# Designing a minibinder for a Nitrosomonas AAA domain-containing protein

Target, an AAA domain-containing protein from Nitrosomonas: MRRVTTESDIRILKVATCPSLSGKSTLTYQIGCIAESDIQFRIVANTGGGFFSKEWIALNATLDAFNKRQADKPIVSLLLYPLFQGKSLNTPAFLLAALKQEGLVIPLDENPKHYTQLPSDAFMAEVEKLMQTAIDPKADGSKKTTSKKSASKS

Starting binder: QETFEQVPGGEFDSPEEFARWLAEEYILAQGDPAYDKIVDAVLRQLRRRAPHLYRLFREAMAAQ

Predicted complex (target, then binder):
């Protein structure tokens, strides 16, 4: 079934950074929600080179992609490839790095390019809290701190 | 521009590392239809849009 554009009203809950899976660059990602329930991720910056997609990807679509594999197979970045419609080889790995930062996956000891899923309890508790307190991301999460000059004088 | 990448730099240090990893995943995906379908889709895109990566994949497969 084809997907039409869903809700255009994604509220940003969190802006964060993480290392890329290789550790050679820093990614910036956002977590948002639709209707206080549908959690979304997107990658918005990378300090390294290379092209990537800034599409919002539903967390549930990500988890569904993992669940389509047989349970005895590890999670790898390629499983997320279809979520980006074949447009980018990098963005699946960037999304996986963000999921790792959020404690939703962890690399396996026997092969660090293979992952397993962790319980999502702590992540969902954080997101629930953000949905209750983050009415608008402009409140205090802003990187704009230029008022420091004025405050030091008064 | 959302172009197909020449080297997946966020996860791998070189095209050769990517190719060896993809060869292992190709073998691992056998017997899992959903996984196998994804690997096939990636390989079709490599053959069309990044033939140097596809060639390295073929070489990595031959080394196994």
């Amino acid at each position: 079934m084809r997907r039409v554009t869903t809700e255009s009203d994604i509220r940003i809950l969190k802006v964060a950074t993480c290392p890329s899976l290789s550790g050679k660059s820093t990614l910036t990602y956002q977590i948002g929600c639709i209707a206080e329930s549908d959690i979304q991720f997107r990658i918005v910056a990378n300090t390294g080179g290379g092209f990537f997609s800034k599409e919002w990807i539903a967390l549930n679509a990500t988890l569904d992609a993992f669940n389509k594999r047989q349970a005895d197979k590890p999670i790898v970045s390629l499983l997320l490839y279809p979520l980006f419609q074949g447009k980018s080889l990098n963005t699946p790995a960037f999304l996986l790095a963000a999921l790792k930062q959020e404690g939703l996956v962890i690399p396996l000891d026997e092969n660090p390019k293979h992952y397993t899923q962790l319980p999502s309890d702590a992540f969902m508790a954080e997101v629930e809290k953000l949905m209750q307190t983050a009415i608008d991301p402009k409140a205090d999460g802003s990187k704009k701190t230029t008022s420091k000059k004025s405050a030091s004088k008064s | 521009q959302e172009t197909f990448e020449q080297v997946p730099g966020g996860e791998f240090d070189s095209p050769e590392e990517f190719a060896r990893w993809l060869a292992e995943e190709y073998i691992l995906a056998q017997g899992d239809p959903a996984y196998d379908k994804i690997v096939d889709a990636v390989l079709r895109q490599l053959r069309r849009r990044a033939p140097h990566l596809y060639r390295l994949f073929r070489e990595a497969m031959a080394a196994q």

Every structure and binding outcome here is a computed prediction, and nothing has been measured.

## The binder's opening loop

Q: With the starting binder as the template, what comes of leucine in place of both Glu2 and Glu11?

A: The candidate ranks far worse. Glu2 only grazes the target, but Glu11 hydrogen-bonds to target Ser77 and, through its backbone, Lys113. Leucine still rests against target Leu21 and Ala93 but loses both bonds, and neighbouring Gly10 loses its backbone bonds too. Position 11 is therefore the likelier cause.

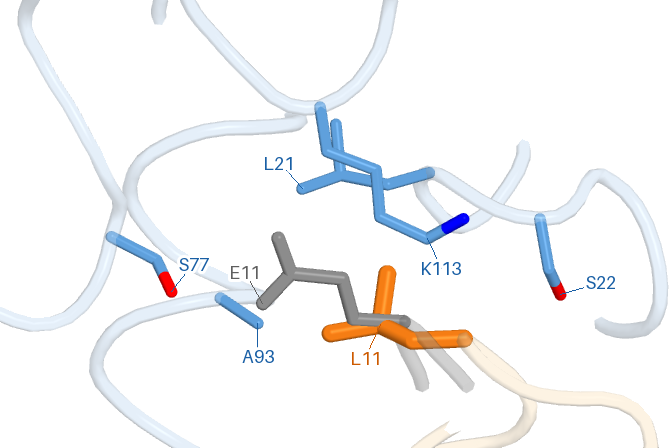
Leucine (orange) in place of Glu11 (gray), with target Leu21, Ser77, Ala93 and Lys113 (blue). The close-ups each come from a single predicted structure, whose polar contacts are dashed; only those that persist from model to model count as bonds in the text.

Q: What about proline in place of Asp13, with phenylalanine in place of Leu53 in helix 3?

A: This pair is predicted to be harmful. Uncharged proline cannot keep Asp13's salt bridge to target Lys24, and binder Glu17 also loses its bridge to target Lys113. Position 53 makes no lasting contact either way, so the lost charge pairs may be responsible.

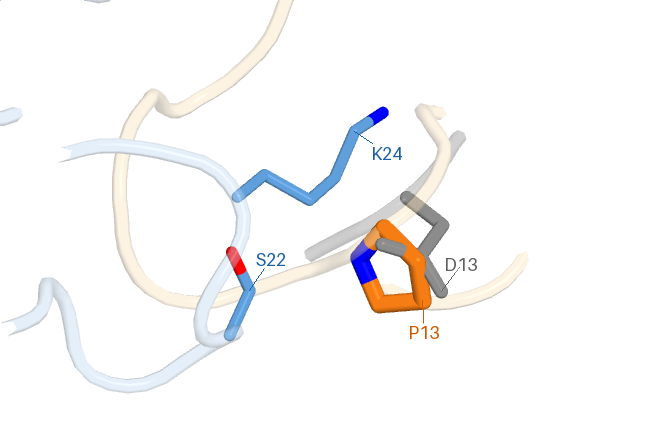
Proline in place of Asp13, with target Ser22 and Lys24.

Q: How does the binder fare with serine in place of Glu5 and tryptophan in place of Phe12?

A: It ranks lower. Serine gives up only faint contacts. Phe12 lies against target Lys113, whereas the larger tryptophan merely brushes Leu89 and Asn90. Binder Glu11 also lets go of that lysine, suggesting a disturbed loop.

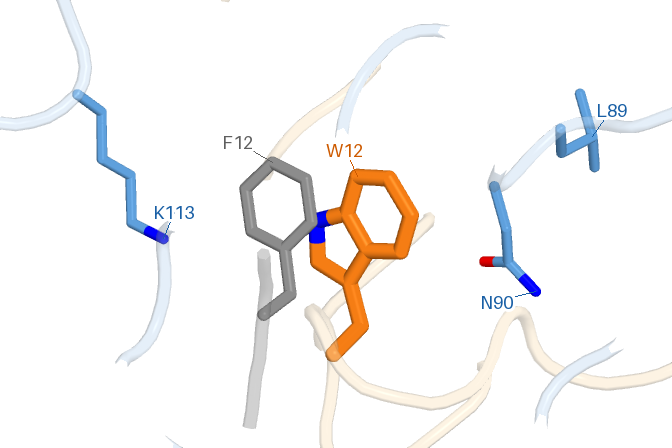
Tryptophan in place of Phe12, with target Leu89, Asn90 and Lys113.

Q: And tryptophan in place of Glu11, with tyrosine in place of Arg49 in helix 2?

A: The modelled interaction gets much weaker. Of Glu11's target partners, tryptophan retains only Ala93, while tyrosine loses a slight touch on Gly86. In this loop, the ring apparently finds nothing to compensate for the lost bonds.

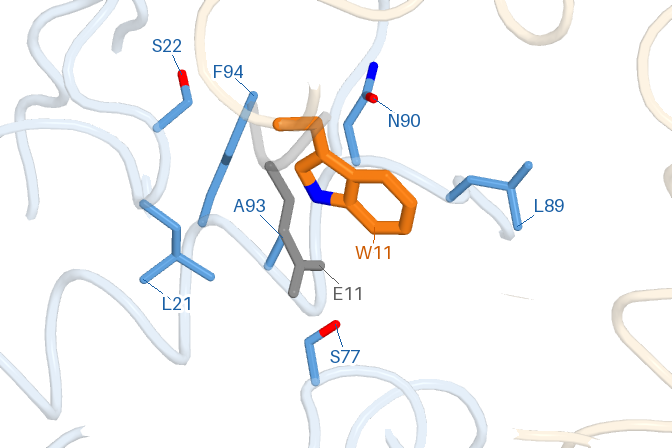
Tryptophan in place of Glu11, with target Leu21, Ser77 and Ala93.

Q: What follows from lysine in place of Glu5 and aspartate in place of Gly10?

A: The candidate comes out behind in the prediction. Lysine finds no steady partner. Aspartate reaches target Ser25, Asn46 and Phe94 and keeps the backbone bond to Ser22, but drops the one to Leu21. Binder Leu28 also leaves target Lys73 and Pro74. Glycine's backbone freedom may be worth more than the added contacts.

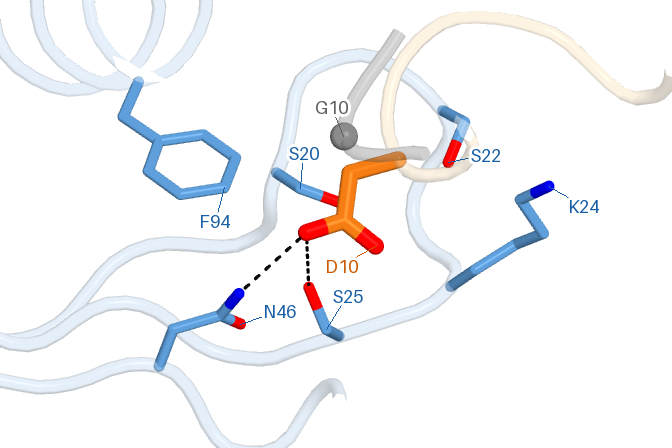
Aspartate in place of Gly10, with target Ser22, Ser25, Asn46 and Phe94.

## Helix 1 and its flanking loops

Q: What happens with aspartate in place of Glu5 and phenylalanine in place of Trp21, in helix 1?

A: The ranking is about level, and the template stays. Aspartate sheds only glancing contacts. Phenylalanine covers target Val76, Leu78 and Lys113 as tryptophan does, so a smaller ring seems sufficient.

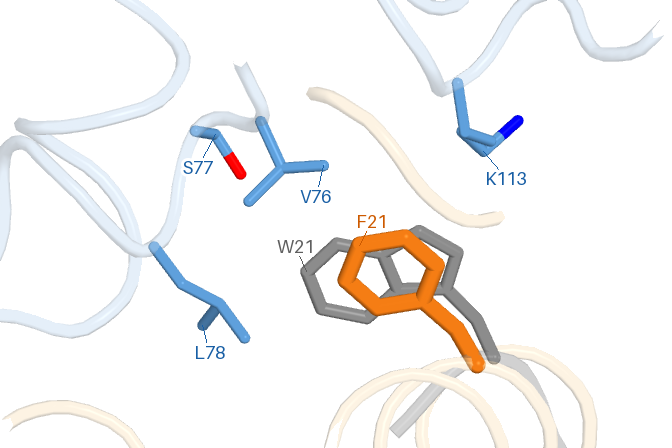
Phenylalanine in place of Trp21, with target Val76, Leu78 and Lys113.

Q: How about histidine in place of Asp32, between the first two helices, and valine in place of Gln45, in helix 2?

A: This ranks far lower. Asp32 holds target Arg69 and hydrogen-bonds to the Gln70 backbone; histidine does neither. Position 45 moves from the edge of target Tyr81 onto Lys87. The whole binder shifts, and its distant Gly10 loses its backbone bonds. Either replacement could be responsible.

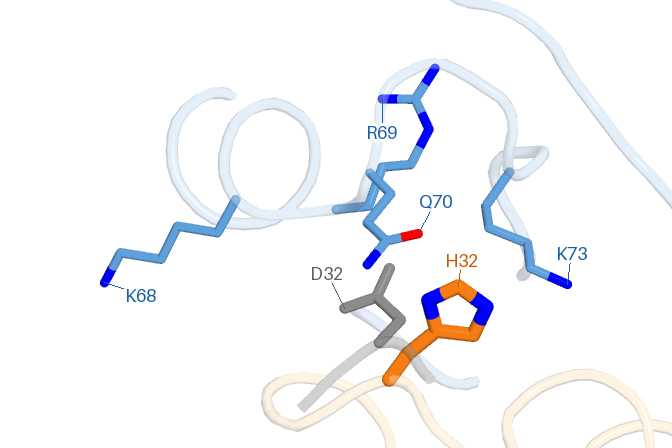
Histidine in place of Asp32, with target Arg69 and Gln70.

Q: What is the effect of glutamate in place of Gln1 and phenylalanine in place of Glu17, in helix 1?

A: The modelled interaction gets weaker. Position 1 remains unengaged. Phenylalanine leans on target Lys113 but cannot reproduce Glu17's salt bridge, which suggests that charge matters here.

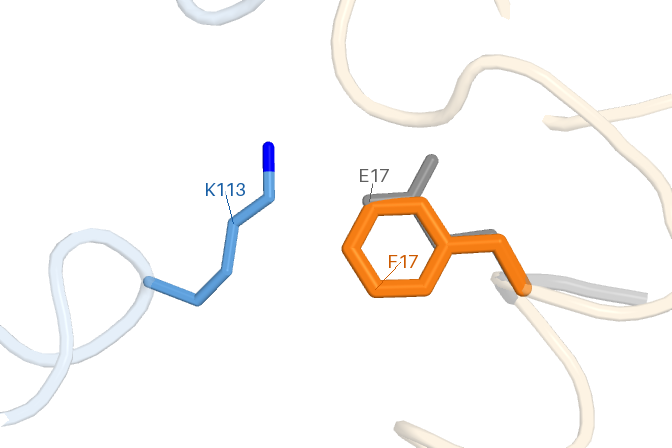
Phenylalanine in place of Glu17, with target Lys113.

Q: What if alanine in place of Pro8, in the opening loop, accompanies phenylalanine in place of Trp21?

A: The candidate ranks better and becomes the template, carrying both replacements forward. Phe21 keeps tryptophan's partners. Alanine gives up proline's contact with target Leu89, and the loop rearranges: binder Val7 now covers that leucine and pairs backbones with target Asn90, while binder Glu5 takes over from Asp13 in bridging to target Lys24. Since Phe21 brings no gain alongside Asp5, freeing the loop from rigid proline is the likelier explanation.

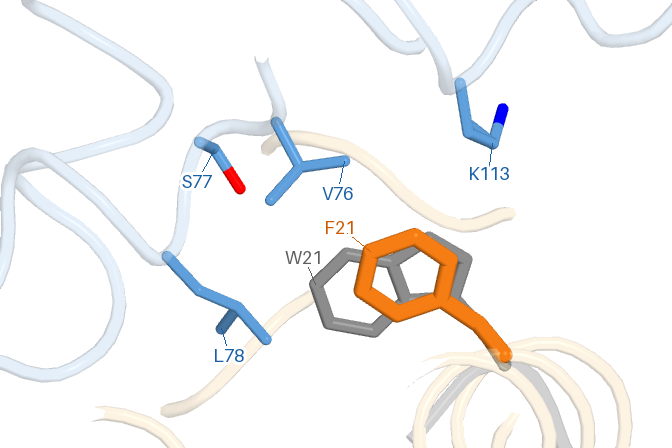
Phenylalanine in place of Trp21, with target Val76, Ser77, Leu78 and Lys113.

## Helix 2 and the loops

Q: On this template, what comes of glutamate in place of Asp13 and leucine in place of Ile38, in helix 2?

A: The pair is predicted to be harmless, without a gain, and is not kept. Either acid only skims target Ser22 and Lys24. Leucine keeps target Leu79 and Pro82 and trades Leu78 for Tyr81, apparently an even hydrophobic exchange.

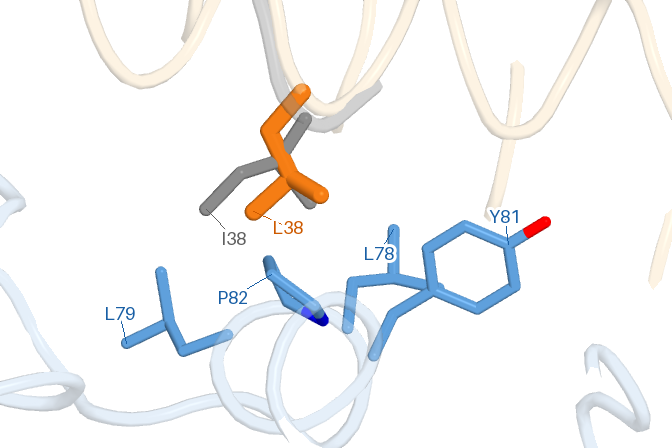
Leucine in place of Ile38, with target Leu78, Leu79, Tyr81 and Pro82.

Q: Further along that helix, what about phenylalanine in place of Gln45 and glutamate in place of Arg48?

A: The ranking hardly moves, so the template stands. Glutamine meets target Lys87, and the ring extends this to Gly86 and Ser88, while position 48 stays unengaged. Binder Arg49 loses its bond to the target Lys87 backbone, perhaps offsetting the broader contact.

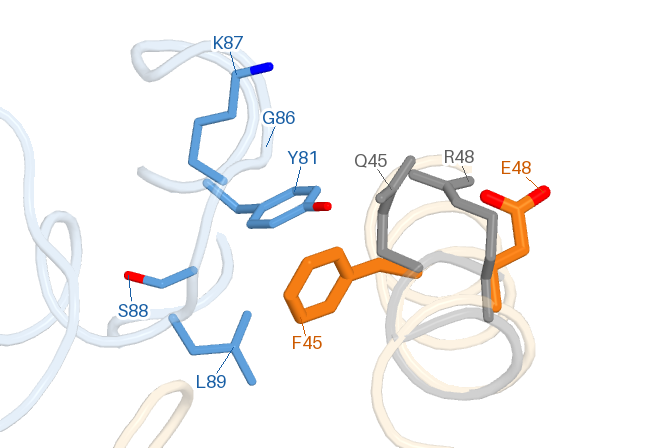
Phenylalanine in place of Gln45 and glutamate in place of Arg48, with target Gly86, Lys87 and Ser88.

Q: How does tryptophan in place of Glu11 fare here, with lysine in place of Asp32?

A: It comes out about even in the prediction, and neither replacement is kept. Tryptophan again loses glutamate's hydrogen bonds, but now nestles among target Leu21, Leu78, Leu89 and Ala93, which plausibly compensates. Lysine stays against target Gln70 without aspartate's hydrogen bond. A replacement's cost can evidently depend on its surroundings.

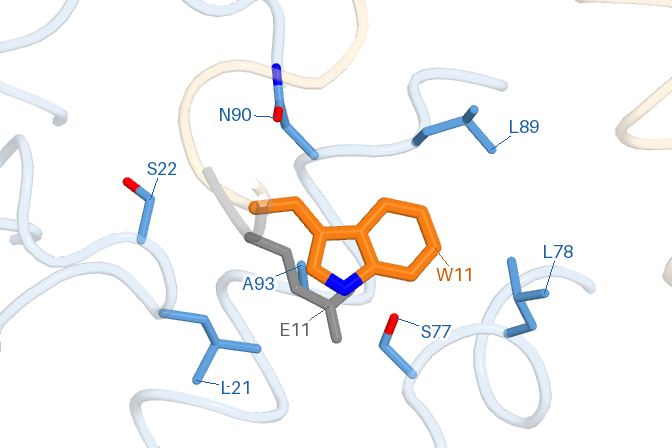
Tryptophan in place of Glu11, with target Leu21, Leu78, Leu89 and Ala93.

Q: And glutamine in place of Leu22, in helix 1, with asparagine in place of Ala41, in helix 2?

A: The candidate ranks worse. Position 22 loses a faint touch on target Leu78, and position 41 grazes Tyr81 as before, which explains little. The binder shifts, however, and its Glu5 salt bridge breaks. Polar side chains may unsettle the packing between its helices.

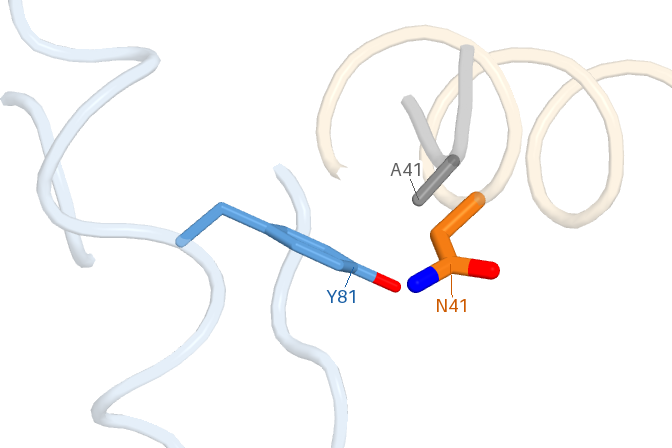
Asparagine in place of Ala41, with target Tyr81.

Q: What happens with glutamate in place of both Asp13 and Ala34, the latter early in helix 2?

A: The modelled interaction is essentially unchanged, and the template stays. Position 13 still skims target Ser22 and Lys24, and position 34 loses only a brush with Lys68. Both seem peripheral on this template.

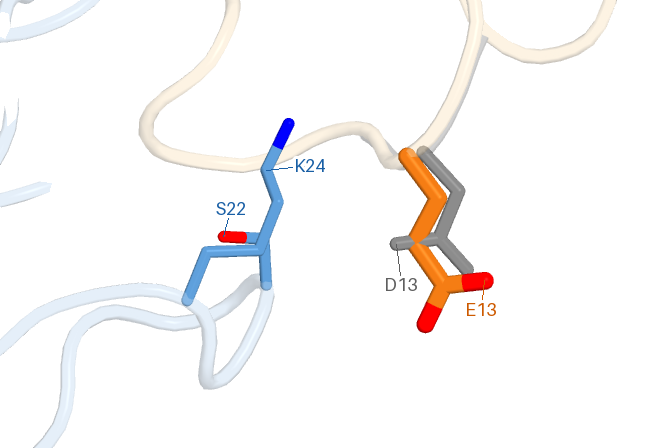
Glutamate in place of Asp13, with target Ser22 and Lys24.

## The loop beside target Gly50 and Asn90

Q: What follows from glutamate in place of Gln6, in the opening loop, and leucine in place of Asp36, in helix 2?

A: This candidate ranks higher, and both replacements enter the template. Gln6 hardly reaches target Asn90, whereas Glu6 bonds to it through its backbone and lies against target Gly50. A better seated loop may explain the gain. Position 36 has no steady target contact, but leucine favors helices and could help indirectly.

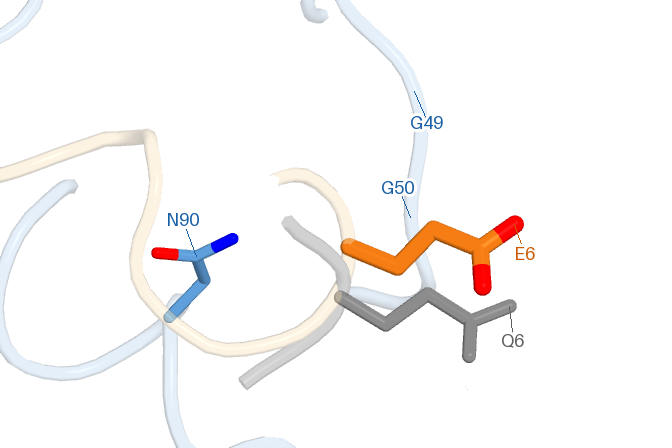
Glutamate in place of Gln6, with target Gly49, Gly50 and Asn90.

Q: How about threonine in place of Glu5 and asparagine in place of Glu11?

A: Together they are predicted to be harmful. Threonine touches target Gly49 but forfeits the Lys24 salt bridge and the Asn90 bond. Asparagine leaves target Leu21, Ser77 and Lys113 for Asn90 and Phe94. Binder Gly9 and Gly10 lose their bonds to target Leu21 and Ser22, so the new contacts seem a poor trade.

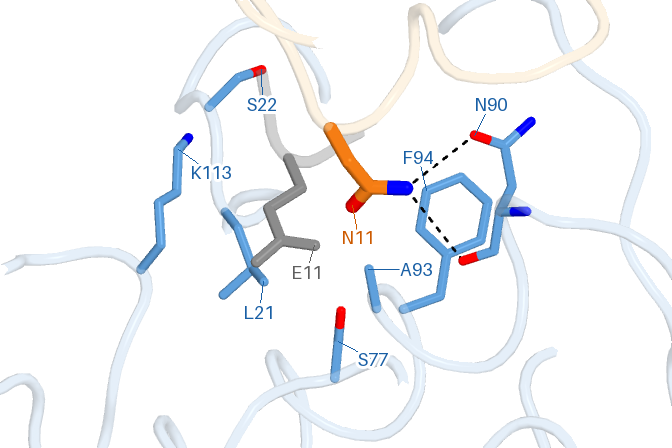
Asparagine in place of Glu11, with target Ser77, Asn90, Phe94 and Lys113.

Q: What comes of alanine in place of Glu5 and serine in place of Asp13?

A: The candidate ranks about the same and is not adopted. Alanine loses the salt bridge to target Lys24, while position 13 goes from a light touch to a backbone bond with that lysine. The bridge thus appears dispensable, pointing to position 11 as the likelier problem in the preceding candidate.

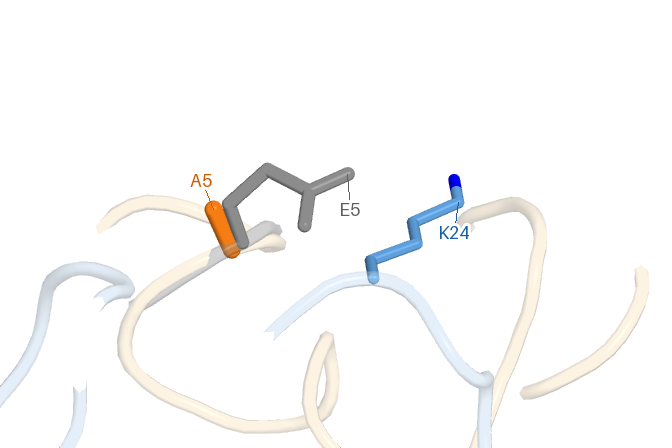
Alanine in place of Glu5, with target Lys24.

## The whole interface

The best design has glutamate in place of Gln6, alanine in place of Pro8, phenylalanine in place of Trp21 and leucine in place of Asp36. It ranks far better than the start, with a confidently predicted interface.

Final binder: QETFEEVAGGEFDSPEEFARFLAEEYILAQGDPAYLKIVDAVLRQLRRRAPHLYRLFREAMAAQ

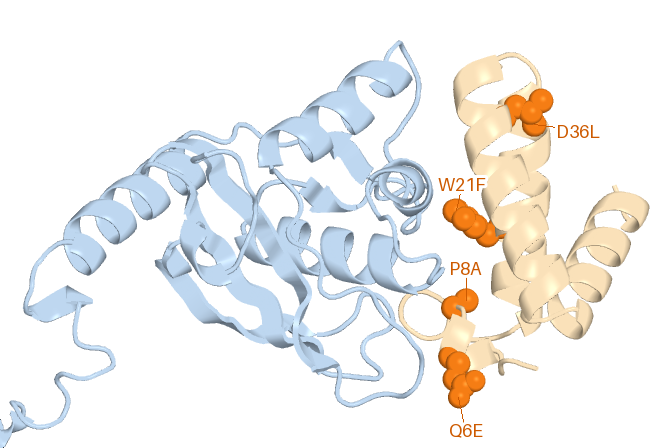
The final complex, with the target pale blue, the binder pale orange and the side chains that differ from the start as orange spheres.

The predictions favor an opening loop that grips through its backbone, with Glu6 and Val7 bonding to target Asn90, and Gly10 to target Leu21 and Ser22. Glutamate suits position 11, where it bonds to target Ser77; tryptophan keeps pace only where it finds extra hydrophobic contact. Binder Phe12 and Glu17 offer target Lys113 a ring and an opposite charge.

On the helices, the predictions favor an aromatic residue at 21 and hydrophobic side chains at 35, 38 and 42, covering target Val76, Leu78, Leu79, Tyr81 and Pro82. Nearby, binder Asp32 pairs with target Arg69.

Because replacements come in pairs, the warnings are inferences. The predictions discourage breaking Gly10's backbone bonds, loosening the hold on target Lys113, removing Glu11's bonds without compensation, and combinations that shift the binder, such as His32 with Val45 or Gln22 with Asn41.